# Shaping a minibinder against a DUF3791 protein

The target is a DUF3791 domain-containing protein from the FCB group.

Target sequence: MTYEQLDFTTYCIGLLACRLGMNQRDVYDKLKESSILDDYIVKAYEVLHTFSSDYIADDLLGYMKEKGVIE

Starting binder sequence: SKELEKIKKEVKKAAKNDPEEALEILLEYVEEFVEEIEEDDEDDEDEEEKKIYIEHFLKLAADVAKLKYDEKIFKLFRKIFPLLSKYL

Structure prediction before any mutation:
């Protein structure tokens, strides 16, 4: 994981924590549990970091719901 | 390459009217591409050329996805991405 990928991952966790009303640790645990963190957020940094924050947040929320880690 | 540029033009042209259709077209090209490289990857030393195609397909998918803020677009992008990322 590069420094830029780490920064982006932290940024995404913050977006989701705000949207879900959850603390960042719980968001991290859910993203790790669903493999979204390692298989999507980290790997797709070069592409996803160019998207708007609302786009990223809604995409990730949809993915988390699809994986069943949120309602 | 000439074939890659033709694919990009086709997808971008479709995206002017319907970004969802454009991503469906791109998905078909990506699936065909993945199928082809899985058959020929044993002794093939053109890994750099394959990575170039993969990178251009991912960028094209992202550029089209940005055109429309919609759940169906999100799902299509999430379907295209893992097909390509396993070769990165």
């Amino acid at each position: 994981m590069t420094y830029e990928q780490l920064d982006f991952t932290t940024y995404c966790i913050g977006l989701l924590a705000c949207r879900l009303g959850m603390n960042q640790r719980d968001v991290y645990d859910k993203l790790k549990e669903s493999s979204i963190l390692d298989d999507y957020i980290v790997k797709a940094y070069e592409v996803l970091h160019t998207f708007s924050s609302d786009y990223i947040a809604d995409d990730l929320l949809g993915y988390m719901k699809e994986k069943g880690v949120i309602e | 390459s000439k074939e890659l540029e033709k694919i990009k033009k086709e997808v971008k042209k479709a995206a002017k009217n319907d970004p969802e259709e454009a991503l469906e077209i791109l998905l078909e090209y990506v699936e065909e591409f993945v199928e082809e490289i899985e058959e020929d990857d044993e002794d093939d030393e053109d890994e750099e050329e394959k990575k170039i195609y993969i990178e251009h397909f991912l960028k094209l998918a992202a550029d089209v996805a940005k055109l429309k803020y919609d759940e169906k677009i999100f799902k299509l992008f999430r379907k295209i991405f893992p097909l390509l990322s396993k070769y990165l």

Every structure and every effect on binding described here is predicted by computation, and none has been measured.

## Binder helices 3 and 4 and the loop between them

The first variant, p.Ala62Lys + p.Tyr69His, has higher predicted affinity than the starting binder. In helix 3, Ala62 rests against target Val47 and Phe51; the longer, positive lysine keeps the Val47 contact and forms a salt bridge with target Glu46. In the loop, Tyr69 lies along target Asp54, Tyr55 and Asp58, whereas histidine sits against Thr50 and Phe51 and hydrogen bonds to Thr50. The binder shifts, and its Lys66 also pairs with Glu46. Charge pairing may contribute, but neither mutation is isolated here. Both enter the baseline, the best design so far.

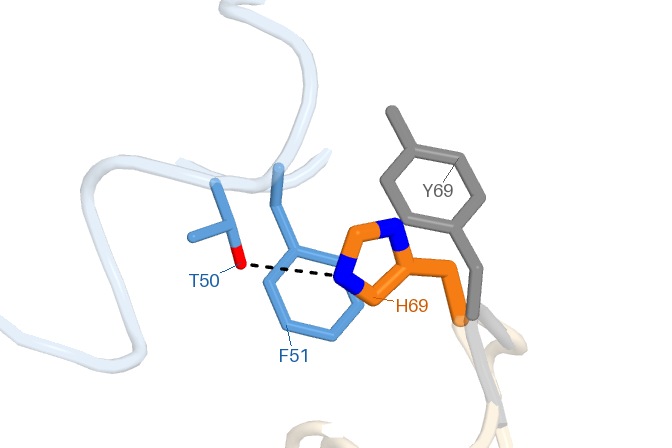
The p.Tyr69His site by target Thr50 and Phe51, with the old binder laid onto the new pose, the old side chain gray, the new one orange and target residues blue. In every panel, a dashed line is a polar contact in that particular model; only those that persist from model to model count as bonds in the text.

With p.Lys66Ser + p.Phe81Leu, predicted affinity is lower. The short, neutral serine gives up the salt bridge to target Glu46 and only grazes Phe51. In helix 4, Phe81 lies against target Lys43 and Ala44, while leucine meets Tyr40 instead. The binder moves, and its Lys62 loses Glu46 too. Either the lost charge pairs or the missing ring could be responsible, and the baseline stands.

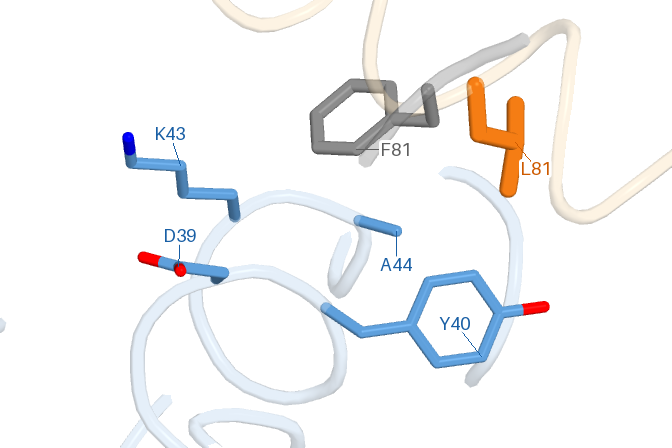
The p.Phe81Leu site with target Asp39, Tyr40, Lys43 and Ala44.

The pair p.Glu71Lys + p.Phe81Ala also lowers predicted affinity and is dropped. Glu71, in helix 4, only brushes target Tyr55, and lysine finds no lasting partner. Ala81 touches target Val47 in place of Lys43 and Ala44, in a shifted pose that breaks the bridge from binder Lys62 to Glu46. Removing a large nonpolar surface is a plausible cause, although the charge reversal may matter as well.

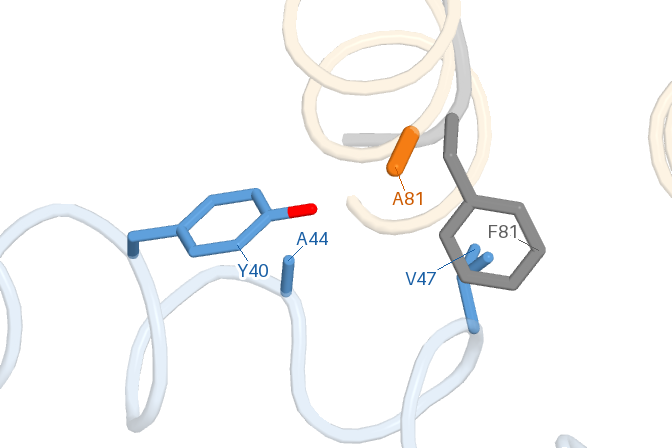
The p.Phe81Ala site with target Tyr40, Ala44 and Val47, the old binder laid onto the new pose.

For p.Lys66Gln + p.Phe74Arg, predicted affinity is lower than the baseline's. Glutamine cannot form a salt bridge with target Glu46 and settles on Phe51. Phe74, in helix 4, contacts target Leu48, Phe51, Tyr55 and Asp59. As the binder moves, arginine leaves the first two and lies along Tyr55, Asp58 and Asp59, without a salt bridge to either aspartate. The variant seems to surrender both hydrophobic contact and charge pairing, and neither mutation is kept.

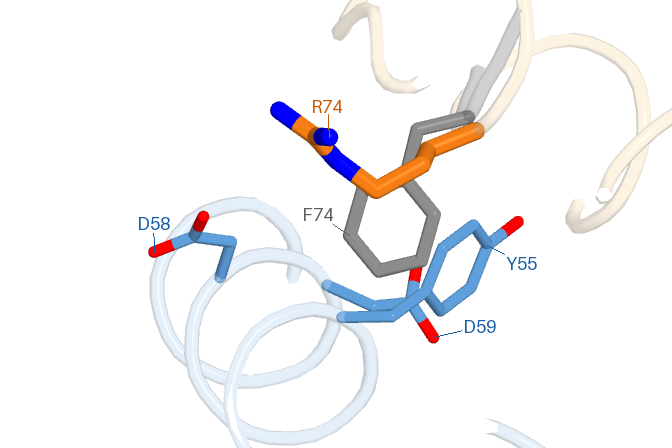
The p.Phe74Arg site with target Tyr55, Asp58 and Asp59, the old binder laid onto the new pose.

Combining p.Tyr53Lys + p.Pro82Leu gives higher predicted affinity, and both join the baseline. Position 53, in helix 3, has no stable target contact with either side chain. Pro82 sits against target Tyr40 and Tyr63, which leucine only skims, along with Asp39. The pose changes: binder Lys62 and Ala65 gain target Phe51, Lys66 hydrogen bonds to the Thr50 backbone, and the bridge from Lys62 to Glu46 is lost. These exchanges do not clearly explain the gain. Replacing proline may steady helix 4, since proline lacks the amide hydrogen used in helical hydrogen bonds.

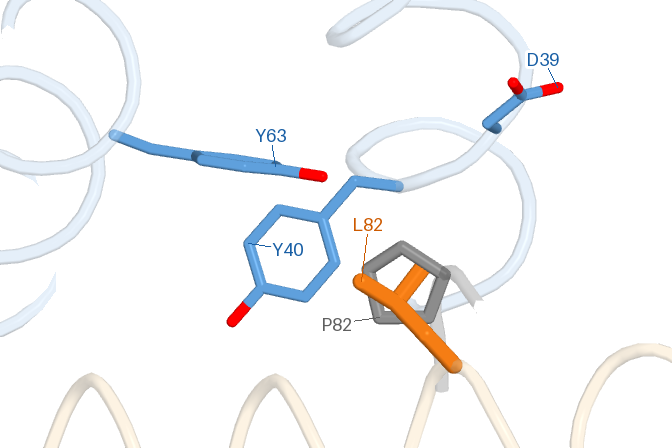
The p.Pro82Leu site with target Asp39, Tyr40 and Tyr63.

## The target surface from Tyr40 to Glu66

On its own, p.Phe81Gly makes predicted affinity far lower. The baseline's phenylalanine lies against target Tyr40, Lys43 and Ala44, and with glycine the binder can no longer be placed reliably. Glycine removes the whole side chain and also tends to loosen helices, so both packing and helix stability may suffer. Phe81 stays, and the earlier leucine and alanine variants are consistent with a preference for a large ring here.

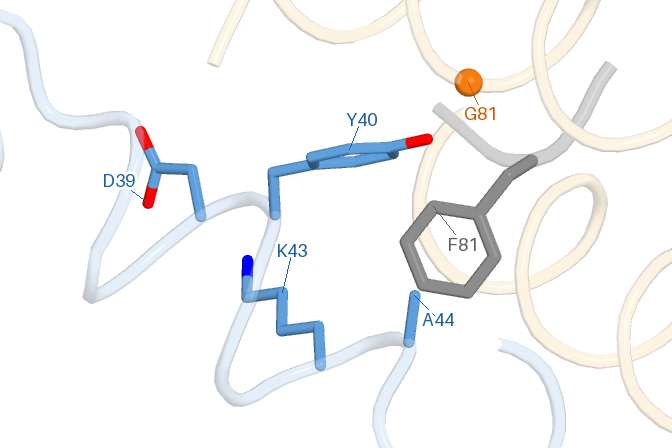
The p.Phe81Gly site with target Asp39, Tyr40, Lys43 and Ala44.

The charge reversal p.Asp63Lys leaves predicted affinity about the same. Neither side chain at this helix 3 position holds a target contact, which probably explains the tolerance. Binder His69 loses its packing against target Asp58 at no evident cost. The baseline keeps Asp63.

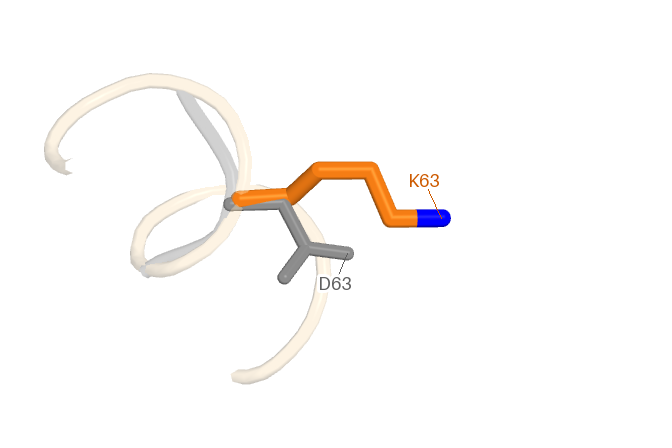
The p.Asp63Lys site, with no target residue close enough to draw.

After p.His69Lys + p.Leu82Ser, predicted affinity is much lower, and both are discarded. In the current baseline, His69 lies along target Asp54, Tyr55 and Asp58 and hydrogen bonds to Asp58. Lysine instead contacts Thr50 and Phe51, bonding to the Thr50 backbone, while Ser82 just reaches target Tyr63. The shifted binder gains a salt bridge from Lys66 to target Glu46, but its Lys62 and Ala65 come off Phe51. A new salt bridge evidently does not guarantee improvement, and the cost cannot be divided between the two mutations.

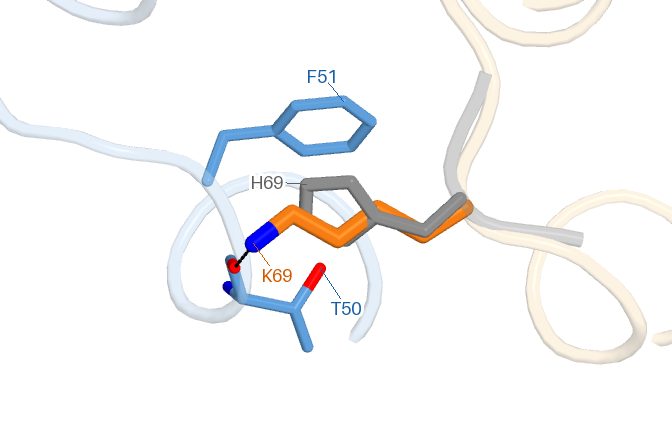
The p.His69Lys site with target Thr50 and Phe51, the old binder laid onto the new pose.

The single mutation p.Arg78Met sends predicted affinity far lower. From helix 4, Arg78 lies against target Tyr40 and Tyr63, forms salt bridges with target Asp59 and Glu66, and hydrogen bonds to the Asp59 backbone. Methionine is also long, but its side chain has no charge and donates no hydrogen bonds, and no dependable bound arrangement emerges. This patch of acids and aromatic rings appears to suit arginine's flat, positive guanidinium group, so Arg78 remains.

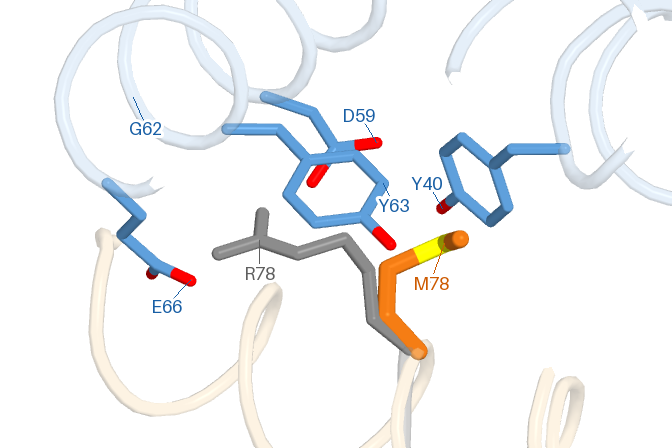
The p.Arg78Met site with target Tyr40, Asp59, Tyr63 and Glu66, the variant laid onto the earlier design's pose.

With p.His69Phe + p.Lys75Leu, predicted affinity is again much lower. Phenylalanine cannot reproduce the histidine's hydrogen bond to target Asp58, and it contacts Thr2, Tyr3 and Leu6 at the target's N terminus instead. In helix 4, Lys75 has a glancing contact with target Glu66 that leucine lacks. Losing polar groups near target acids may account for the drop. The baseline is unchanged.

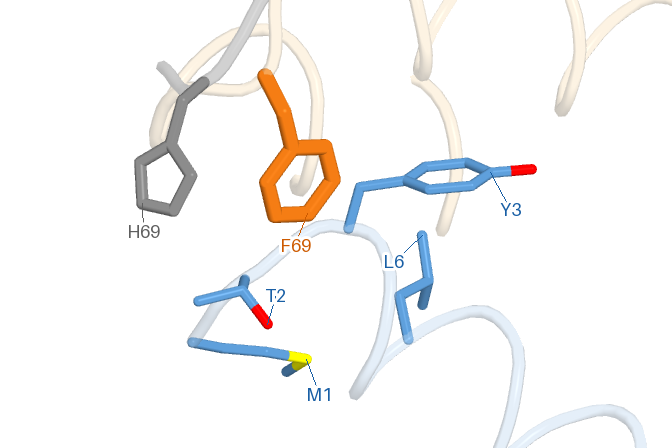
The p.His69Phe site with target Met1, Thr2, Tyr3 and Leu6, the old binder laid onto the new pose.

## Around target Leu48, Phe51 and Tyr55

The mutation p.Phe74Ile yields far higher predicted affinity and enters the baseline. Just before this change, Phe74 lies over target Tyr55, Asp58 and Asp59, a fairly polar surface. Isoleucine keeps Asp59 and reaches the nonpolar Leu48 and Phe51. The binder resettles so that Lys62 and Lys66 both form salt bridges with target Glu46, while Lys62 and Ala65 leave Phe51.

The gain belongs to this one mutation, but its mechanism is an inference. Phenylalanine also reaches Leu48 and Phe51 in an earlier baseline, so touching them is not the whole explanation. The compact, branched isoleucine may simply fit this surface better.

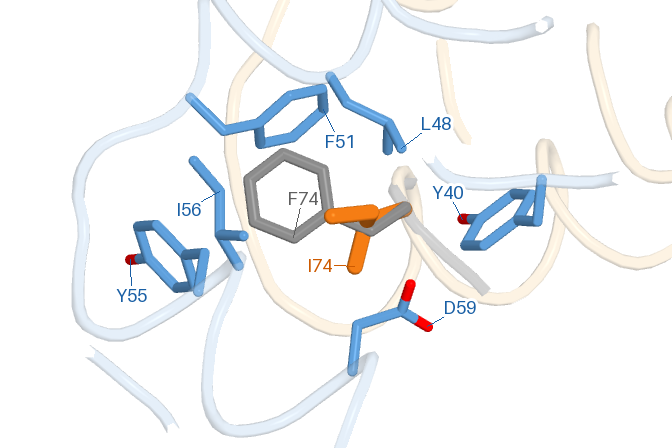
The p.Phe74Ile site with target Leu48, Phe51, Tyr55 and Asp59, the old binder laid onto the new pose.

In the loop, p.Lys68Ile + p.Asp70Met lowers predicted affinity and is set aside. Position 68 only grazes target Phe51 with either residue. Asp70 rests against target Tyr55, whereas methionine makes only faint contact with Phe51 and Tyr55. Binder His69 gains hydrogen bonds involving backbone atoms, but Ile73 loses its packing on Phe51. The added hydrophobic side chains seem to find little target surface to cover.

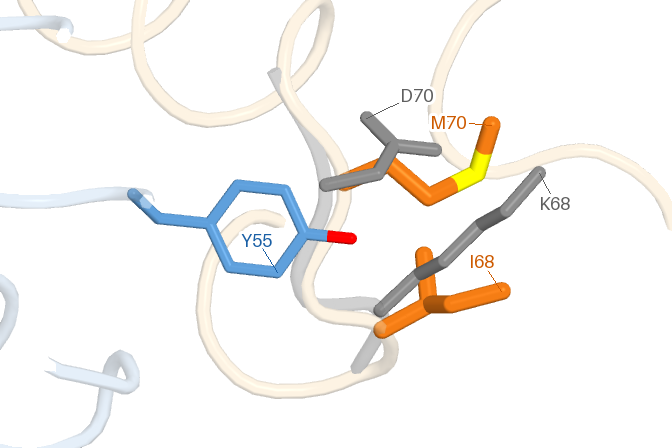
The p.Lys68Ile + p.Asp70Met sites with target Tyr55.

## Target Glu46 and Val47, and the binder's helices

Restoring alanine with p.Lys62Ala leaves predicted affinity essentially unchanged. The salt bridge to target Glu46 disappears, and the contact with Val47 becomes marginal. Exposed salt bridges often contribute little because water already solvates both charges well, and binder Lys66 still pairs with Glu46. Lys62 stays in the baseline, though it looks dispensable in this setting.

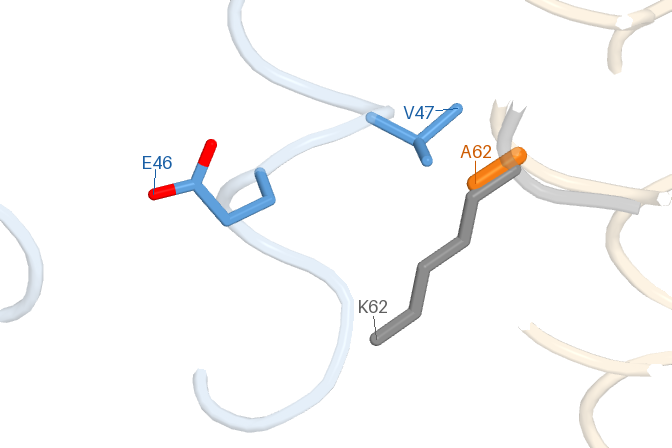
The p.Lys62Ala site with target Glu46 and Val47.

For p.Phe57Leu + p.Lys62Ala, predicted affinity is also about level with the baseline. Ala62 gives up the same contacts as before, and position 57 in helix 3 has no lasting target partner as either residue. Binder Leu82 picks up target Tyr40 without apparent benefit. Comparison with the previous variant suggests that Leu57 is close to neutral. Neither mutation is carried forward.

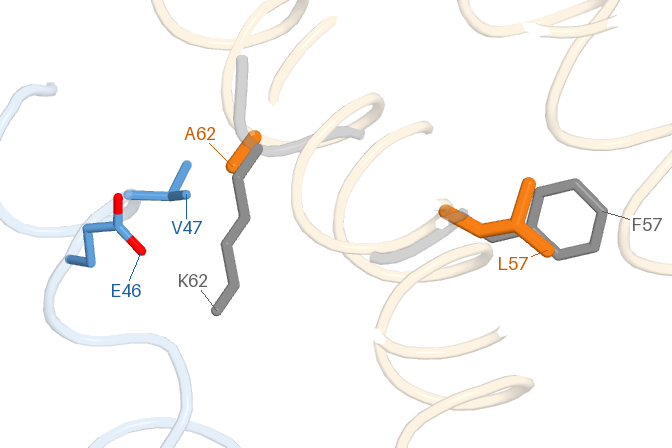
The p.Phe57Leu + p.Lys62Ala sites with target Glu46 and Val47.

The variant p.Glu45Met + p.Ile73Val shows no clear change in predicted affinity and is not adopted. Position 45, in helix 3, makes no consistent target contact before or after. In helix 4, Ile73 leans on target Phe51, which valine, one carbon smaller, scarcely reaches. That contact seems to tolerate trimming, unless the two mutations offset each other.

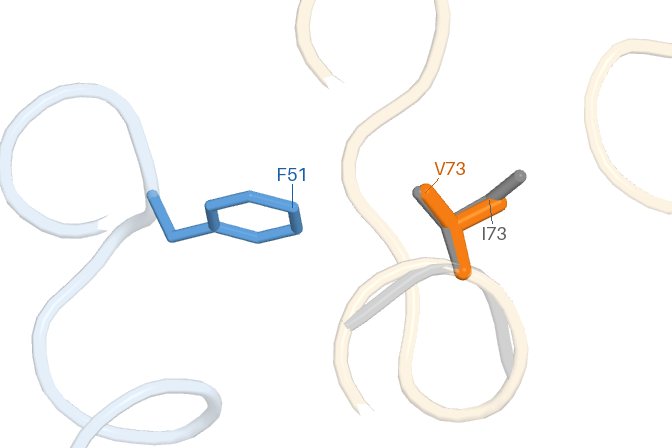
The p.Ile73Val site with target Phe51.

With p.Ala22Gly + p.His56Ser, predicted affinity holds roughly steady. These positions, in helices 2 and 3 respectively, engage the target in neither form, and the baseline is retained. Both mutations could affect the binder's own stability, a separate question from the interface.

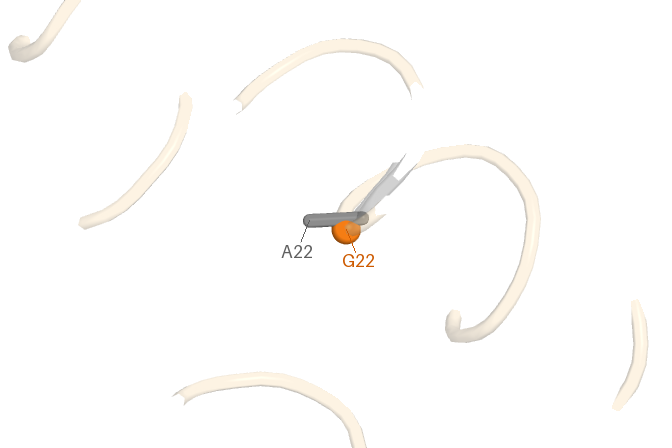
The p.Ala22Gly site, with no target residue near enough to draw.

The swap p.Leu58Ile gives about the same predicted affinity, so Leu58 stays. Neither isomer at this helix 3 position maintains contact with the target. Binder Phe81 loses its contact with target Tyr40, which suggests that its packing against Lys43 and Ala44 can suffice.

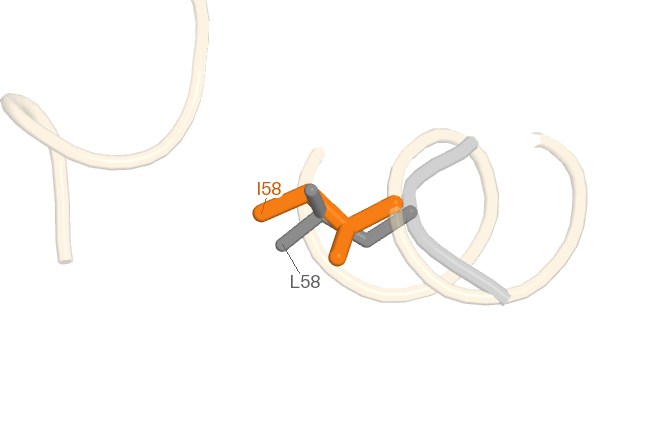
The p.Leu58Ile site, with no target residue within drawing range.

## The interface as a whole

The best design is the baseline established by p.Phe74Ile. It carries p.Tyr53Lys + p.Ala62Lys + p.Tyr69His + p.Phe74Ile + p.Pro82Leu, its interface is modelled with confidence, and its predicted affinity is far higher than that of the starting binder.

Final binder sequence: SKELEKIKKEVKKAAKNDPEEALEILLEYVEEFVEEIEEDDEDDEDEEEKKIKIEHFLKLAKDVAKLKHDEKIIKLFRKIFLLLSKYL

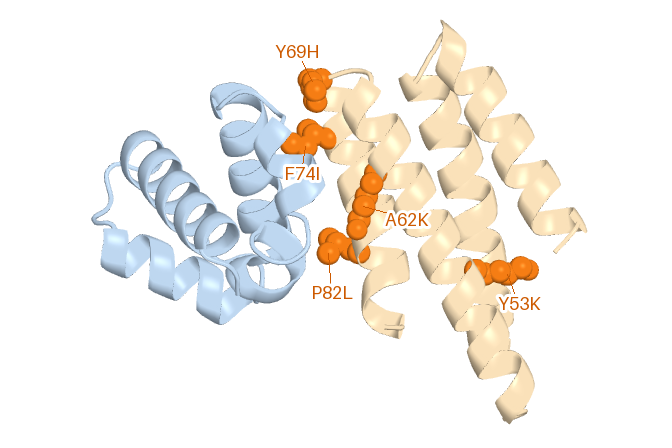
The whole final complex, with the target pale blue, the binder pale orange and side chains that differ from the start as orange spheres.

The predictions favor an interface carried by binder helix 4, where single mutations give the clearest evidence. Position 74 does best with a compact hydrophobic isoleucine against target Leu48 and Phe51. Position 78 favors arginine, bridging target Asp59 and Glu66 beside Tyr40 and Tyr63. Position 81 favors a large aromatic side chain against target Lys43 and Ala44. Binder Phe77 adds nonpolar contact with target Ala44 and Val47, although no variant tests it.

Support elsewhere is less direct because it comes from paired mutations. The predictions lean toward a positive Lys66 facing target Glu46, a hydrogen-bonding His69 beside target Thr50 and Phe51, and Leu82 together with Lys53. The charge at binder position 62 appears optional.

The changes most clearly disfavored are stripping away the Phe81 side chain and replacing Arg78 with neutral methionine. Variants that put arginine at 74, remove the charge at 66, place lysine or phenylalanine at 69, or make loop positions 68 and 70 hydrophobic also have lower predicted affinity, though each of those changes is seen only alongside another.